Mutational analysis of a minibinder against a Streptomyces N-acetyltransferase

The target was an N-acetyltransferase from Streptomyces, or possibly one domain of it, and the binder was a 79-residue miniprotein.

Target sequence: MATDTGASRRLDQRFRVAEDGWGIAAAYTHARPASHHPDLRVPPGTACRYLLMLGIAARYRKQGGKFADEVLLDALYDMLEREPNHESVAVFARVDRHNLPSQKMLRRIGFQQVIPGTPERRLGWWLLTVDR

Starting binder: SSKPDTYRFRDADVTFKLVKVTDGVKIYLFEFGDYRIYIELDGDRVRLYAQRKDSDEEEELDNLSQLDPEDIDELLSPD

Predicted starting complex, target first:
Amino acid sequence: MATDTGASRRLDQRFRVAEDGWGIAAAYTHARPASHHPDLRVPPGTACRYLLMLGIAARYRKQGGKFADEVLLDALYDMLEREPNHESVAVFARVDRHNLPSQKMLRRIGFQQVIPGTPERRLGWWLLTVDR
Amino acid sequence: SSKPDTYRFRDADVTFKLVKVTDGVKIYLFEFGDYRIYIELDGDRVRLYAQRKDSDEEEELDNLSQLDPEDIDELLSPD
């Protein structure tokens, strides 16, 4: 935290990367919200973090989602580790309404779509509350 | 199988550098070990590339989750 710059320090932005023998296998970043979203509220005692980015190498693309699920679970675990003073973490992700593989991944893990994507606003909002 | 399945997540320094602004496209650079990871913001698109420091070959990462590009740009900027 002290070695991060600017907004990344203030929001406790995490960036995590996995290598395999071929190169970068996956990366993700998450942080506390930069600003309050008026339509998204969490109960008292619940931390809030946004899954800002999660990427996997194309070589893992067609494995039925197994690797993507492992990467997402690692991210959720890291979010819990970064919020030790809260009983739970509300994790938000935004996903394009046309990105069906990502929506399937989120649903498999337990996220629920709380605001659907539309032609005017392509990114839907997905939520999972992770309890300690 | 001929390639390794073993991997391990490691913490990365979150310091990004804005390295290019051309025609409304912003590219941020993040370095990790022997790699550079680029985040390209192009309108409402966010694209991810990884590249070894000793190579000009780029590997695109499938972006499975994203925020509005403006939110990402704010979080990646120094201030």

The site spanned the target's strand residues R14 to E19 and Y50 to I56, together with I24, R94 and neighbouring helices. All structures, and the effects of all mutations, were computed rather than measured. Each mutant was made from the best design so far, and mutated positions always belong to the binder.

1. The first mutant was Y7F/Q66D. Y7 had contacted target A18 and F67 and hydrogen-bonded to target E70, while Q66 shared a backbone hydrogen bond with target R94. Relative to the starting design, the predicted interaction was neither stronger nor weaker. F7 kept only target F67, whereas D66 added hydrogen bonds to target D96 and N99, so loss and gain may have cancelled.

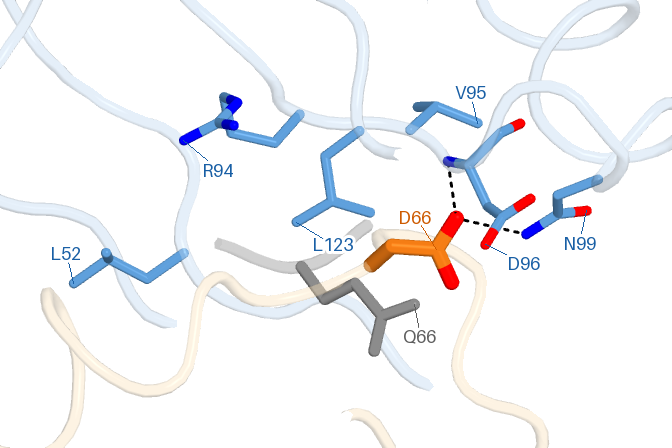
Q66D beside target R94, D96 and N99, with the old side chain gray, the new one orange and target residues blue. These views use one predicted model apiece and draw its polar contacts as dashes; the description keeps to bonds found in a majority of the models.

2. In R8N/D11F, R8 had grazed target V17 to E19, and D11 had formed salt bridges with target R14 and R16. The computed consequence for complex formation was negligible. N8 made no steady contact, and the pose shifted so that F11 took the target patch around Y28 and V71 where binder F9 had lain. One ring apparently stood in for another.

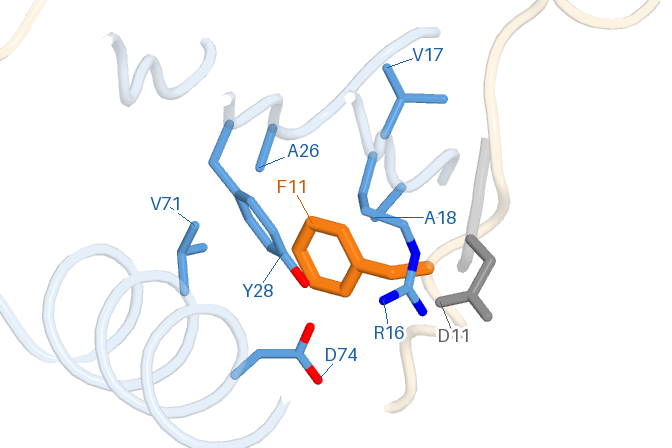
D11F near target R16, Y28 and V71, with the old binder laid onto the new pose.

3. D62E/P78N altered an aspartate salt-bridged to target R61 and a proline at the fringe of target T5. Predicted affinity was neither gained nor lost. E62 preserved the salt bridge and a backbone bond to target I56, as suited a conservative exchange, and N78 had no steady partner.

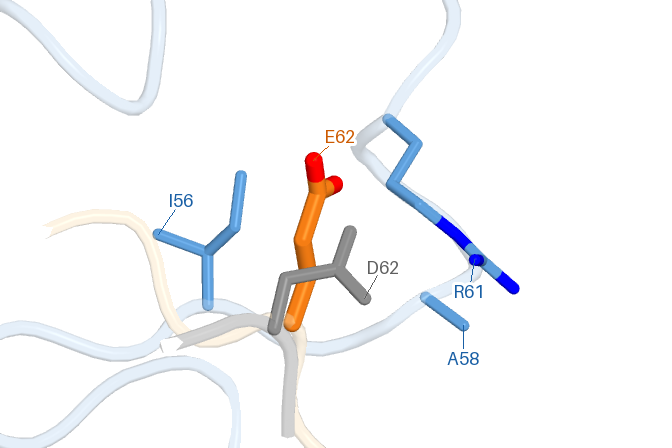
D62E with target I56, A58 and R61.

4. P78S replaced the same proline beside target T5. The modelled interaction was about as strong as before. S78 only brushed target T5 and G6, suggesting a peripheral position.

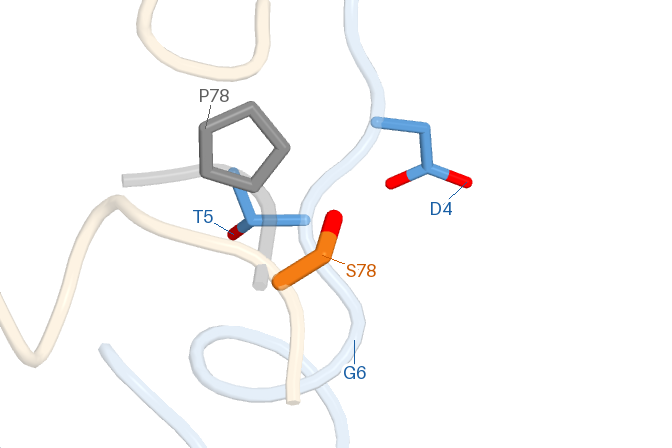
P78S with target D4, T5 and G6.

5. F9V shortened a loop residue that lay against target R16 to A18, A26, Y28, V71 and D74. It made no appreciable difference to predicted binding. V9 retained only target R16, A18 and D74, but a new backbone bond between binder R8 and target E19 may have compensated.

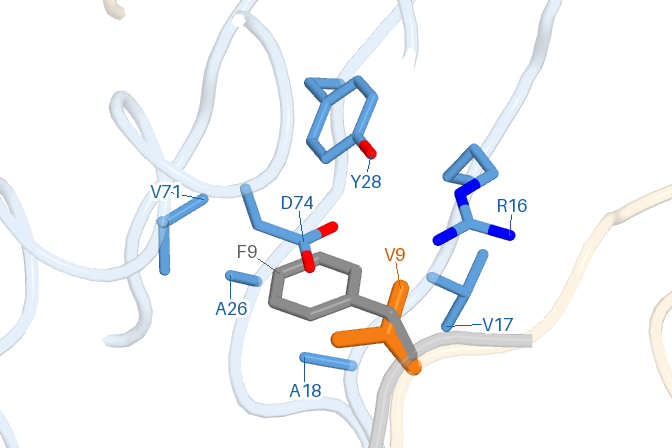
F9V with target R16, A18, Y28 and D74.

6. E74V changed a helix residue without a steady target contact. Expected affinity stayed level. V74 scarcely reached target A7, probably leaving its hydrophobic side chain little to bury.

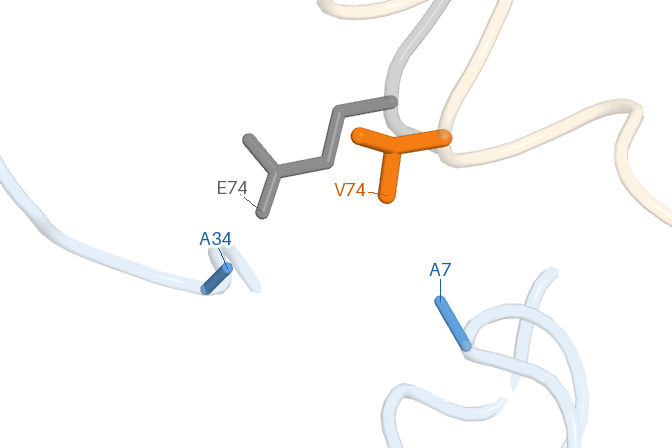
E74V with target A7 and A34.

7. F32I replaced a strand residue resting on target V17, E19 and I24. The interaction was predicted to be neither stronger nor weaker. I32 settled against target F15 and V17, so an aliphatic group seemed adequate on this largely nonpolar surface.

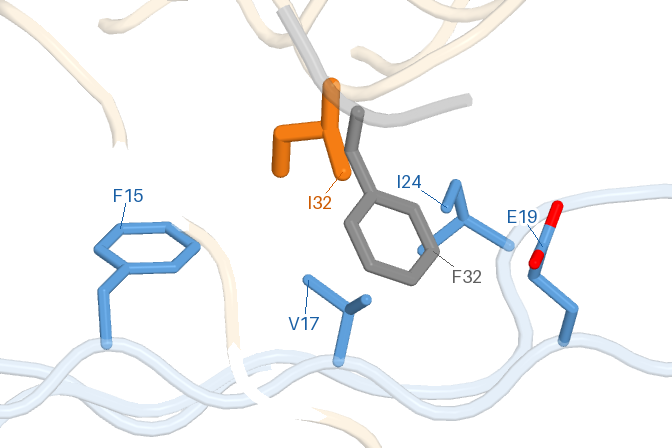
F32I with target F15, V17, E19 and I24.

8. K3I exchanged a loop lysine that lay on target W22. Modelled complex formation was essentially unaffected. I3 met target F67 instead, apparently trading one aromatic partner for another. None of the mutations up to this point was retained.

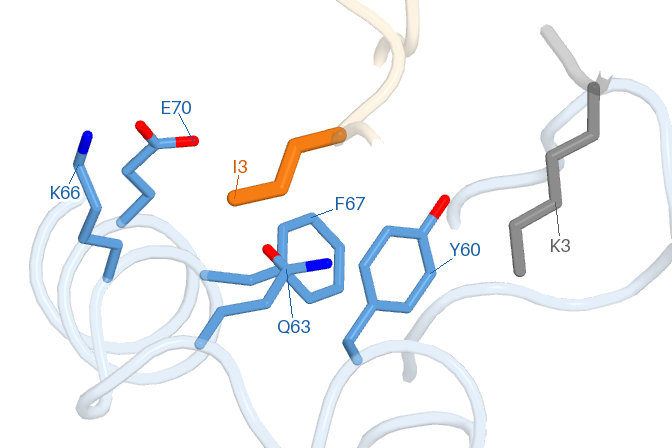
K3I near target Y60 and F67, with the old binder laid onto the new pose.

9. In S65V/Q66S, S65 had touched target L51 from the binder's last strand, and Q66 had bonded to the backbone of target R94. Predicted affinity rose sharply, and this became the best design so far. V65 contacted both target L51 and L54, while S66 kept the backbone bond. Valine favours strands and plausibly suited these leucines, but neither mutation was tested alone.

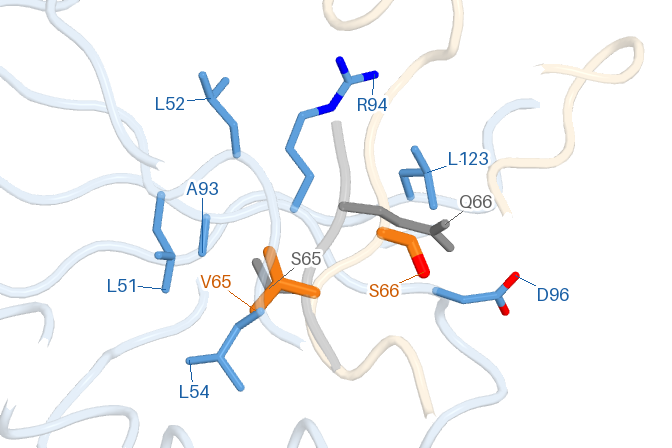
S65V/Q66S with target L51, L54 and R94.

10. L67P replaced a loop leucine lying against target L52 and M53. Relative to the best design so far, the predicted interaction was stronger, and the mutation was carried forward. P67 touched those residues only lightly, while binder D44 gained contacts with target R122 and L123. Proline may have stiffened the loop, since its own contacts did not explain the gain.

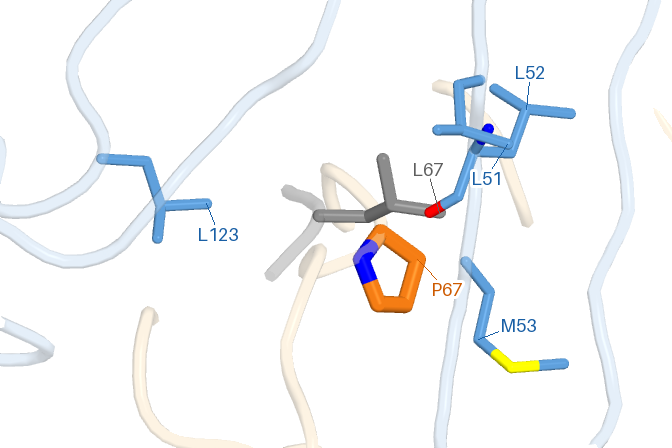
L67P with target L52, M53 and L123.

11. F9Y added a hydroxyl to the ring lying on target A26, Y28, V71 and their neighbours. The computed consequence for binding was a loss, and F9 was kept. Y9 no longer reached target V17, A26 or V71, and binder A12 lost its backbone bond to target F15. Since valine had been tolerated earlier, the patch may accept a smaller group more readily than a longer, more polar one.

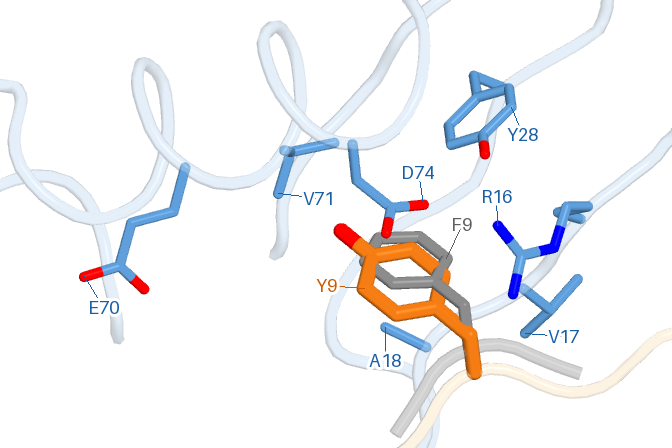
F9Y with target R16, A18, Y28 and V71.

12. E70A/L76A truncated helix residues that had contacted target H36 and grazed target T5, respectively. As a result, predicted affinity was lost, and the pair was discarded. Neither alanine held a steady contact, and packing on target F15 and V17 thinned elsewhere. The cost could not be assigned to either mutation.

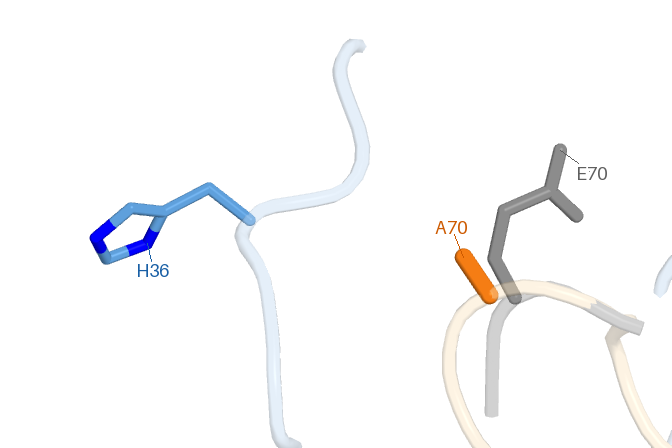
E70A with target H36.

13. L75D replaced a helix leucine that rested on target Q13 and hydrogen-bonded through its backbone to target T5. The modelled interaction became far weaker, and L75 stayed. D75 had no steady partner, and binder E74 lost target A34. A short, charged side chain was probably ill suited to a position used for packing.

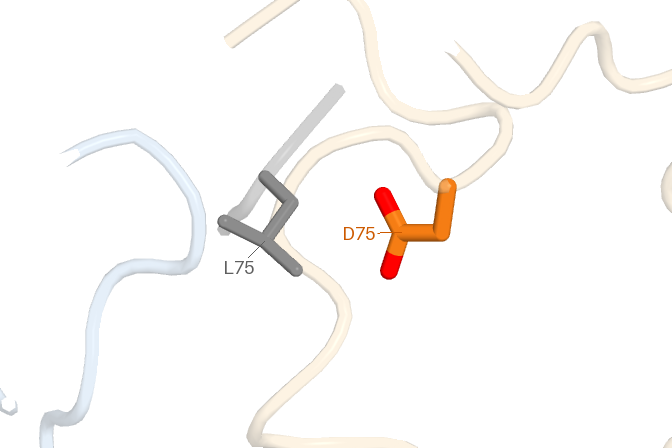
L75D, with the old binder laid onto the new pose.

14. A50V enlarged a strand residue facing target I24. Predicted complex formation hardly changed, and the mutation was not adopted. V50 contacted the same isoleucine, so the extra bulk seemed tolerated without benefit.

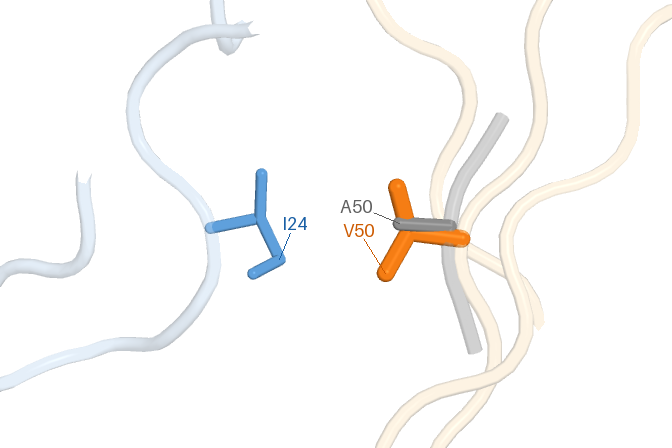
A50V with target I24.

15. S77A removed a hydroxyl lying loosely beside target T5 to A7. Expected affinity was neither gained nor lost, and S77 remained. A77 still skimmed target T5 and A7, implying that the hydroxyl contributed little.

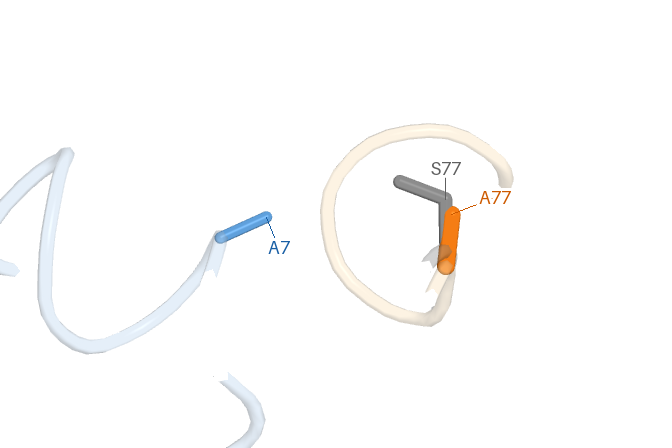
S77A with target A7.

16. D68Q/D79F replaced aspartates salt-bridged to target R94 and R10, respectively. The predicted interaction was about equally strong, and the pair was not kept. Q68 lay against target R94 and L123, while F79 found no steady partner. The salt bridges appeared dispensable, perhaps offset by new packing.

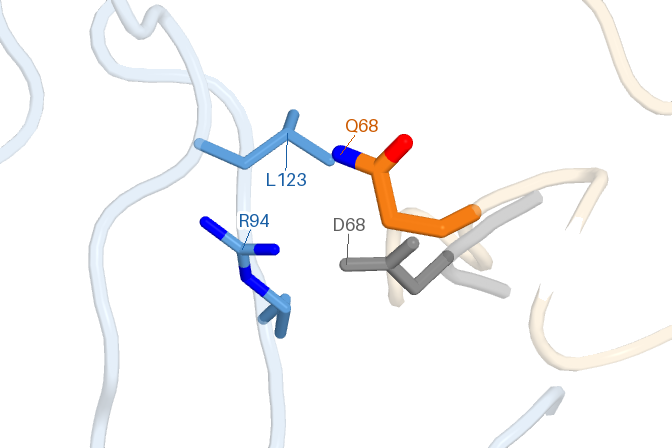
D68Q with target R94 and L123.

17. D62G removed the side chain paired with target R61, at a residue whose backbone bonded to target I56. The computed consequence for binding was a gain, and this became the best design so far. G62 kept the backbone bond, and binder F16 gained one with target D4. As glutamate had changed little, glycine's conformational freedom may have mattered more than the salt bridge.

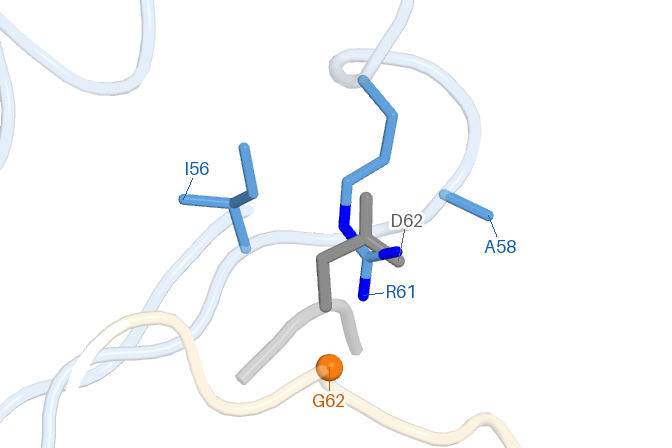
D62G with target I56, A58 and R61.

18. L61K replaced a loop leucine nestled against target I24 and G55 to A57. Predicted affinity fell steeply, and the mutation was rejected. K61 hydrogen-bonded to the backbone of target I24 but brought its charge close to target R59, and binder F16 lost target D4. Repulsion and a charge on a nonpolar patch were the likely causes.

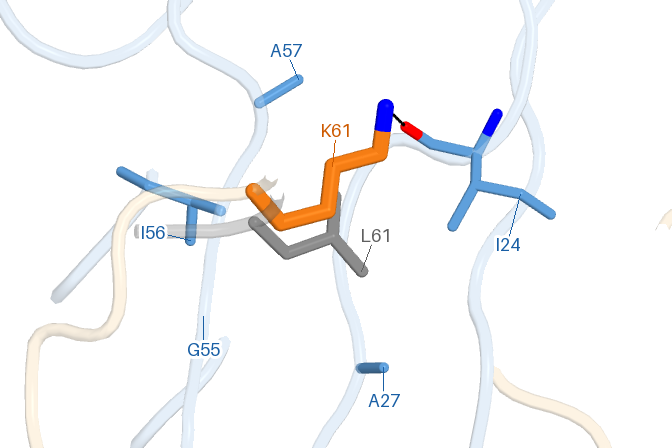
L61K with target I24, G55, I56 and A57.

The best design overall was mutant 17, carrying D62G/S65V/Q66S/L67P. It was predicted to bind far better than the starting design, with a confidently modelled interface.

Final binder: SSKPDTYRFRDADVTFKLVKVTDGVKIYLFEFGDYRIYIELDGDRVRLYAQRKDSDEEEELGNLVSPDPEDIDELLSPD

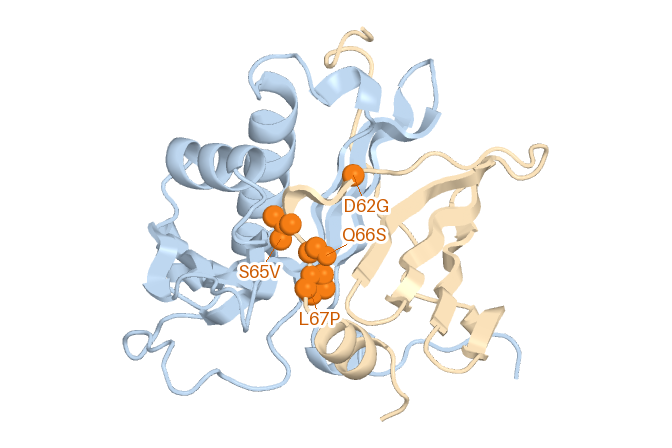
The final complex, with the target pale blue, the binder pale orange and side chains differing from the start as orange spheres.

Taken together, the predictions favoured a binder that paired its backbone with both target strands and covered their nonpolar side chains. Binder R10 and A12 bonded to target V17 and F15, while G62, L64 and V65 bonded to target I56 and L54. Along this second stretch, the preferred residues were leucine at binder position 61, glycine at 62, valine at 65 together with serine at 66, and proline at 67. Leucine was also favoured at 75, against target L11, Q13 and L52. Phenylalanine or valine served at 9, phenylalanine or isoleucine at 32, and alanine or valine at 50.

The predictions argued against lysine at 61, aspartate at 75, tyrosine at 9 and the joint truncation of 70 and 76. The salt bridges tested appeared expendable, and peripheral substitutions at 3, 74, 77 and 78 offered no predicted advantage.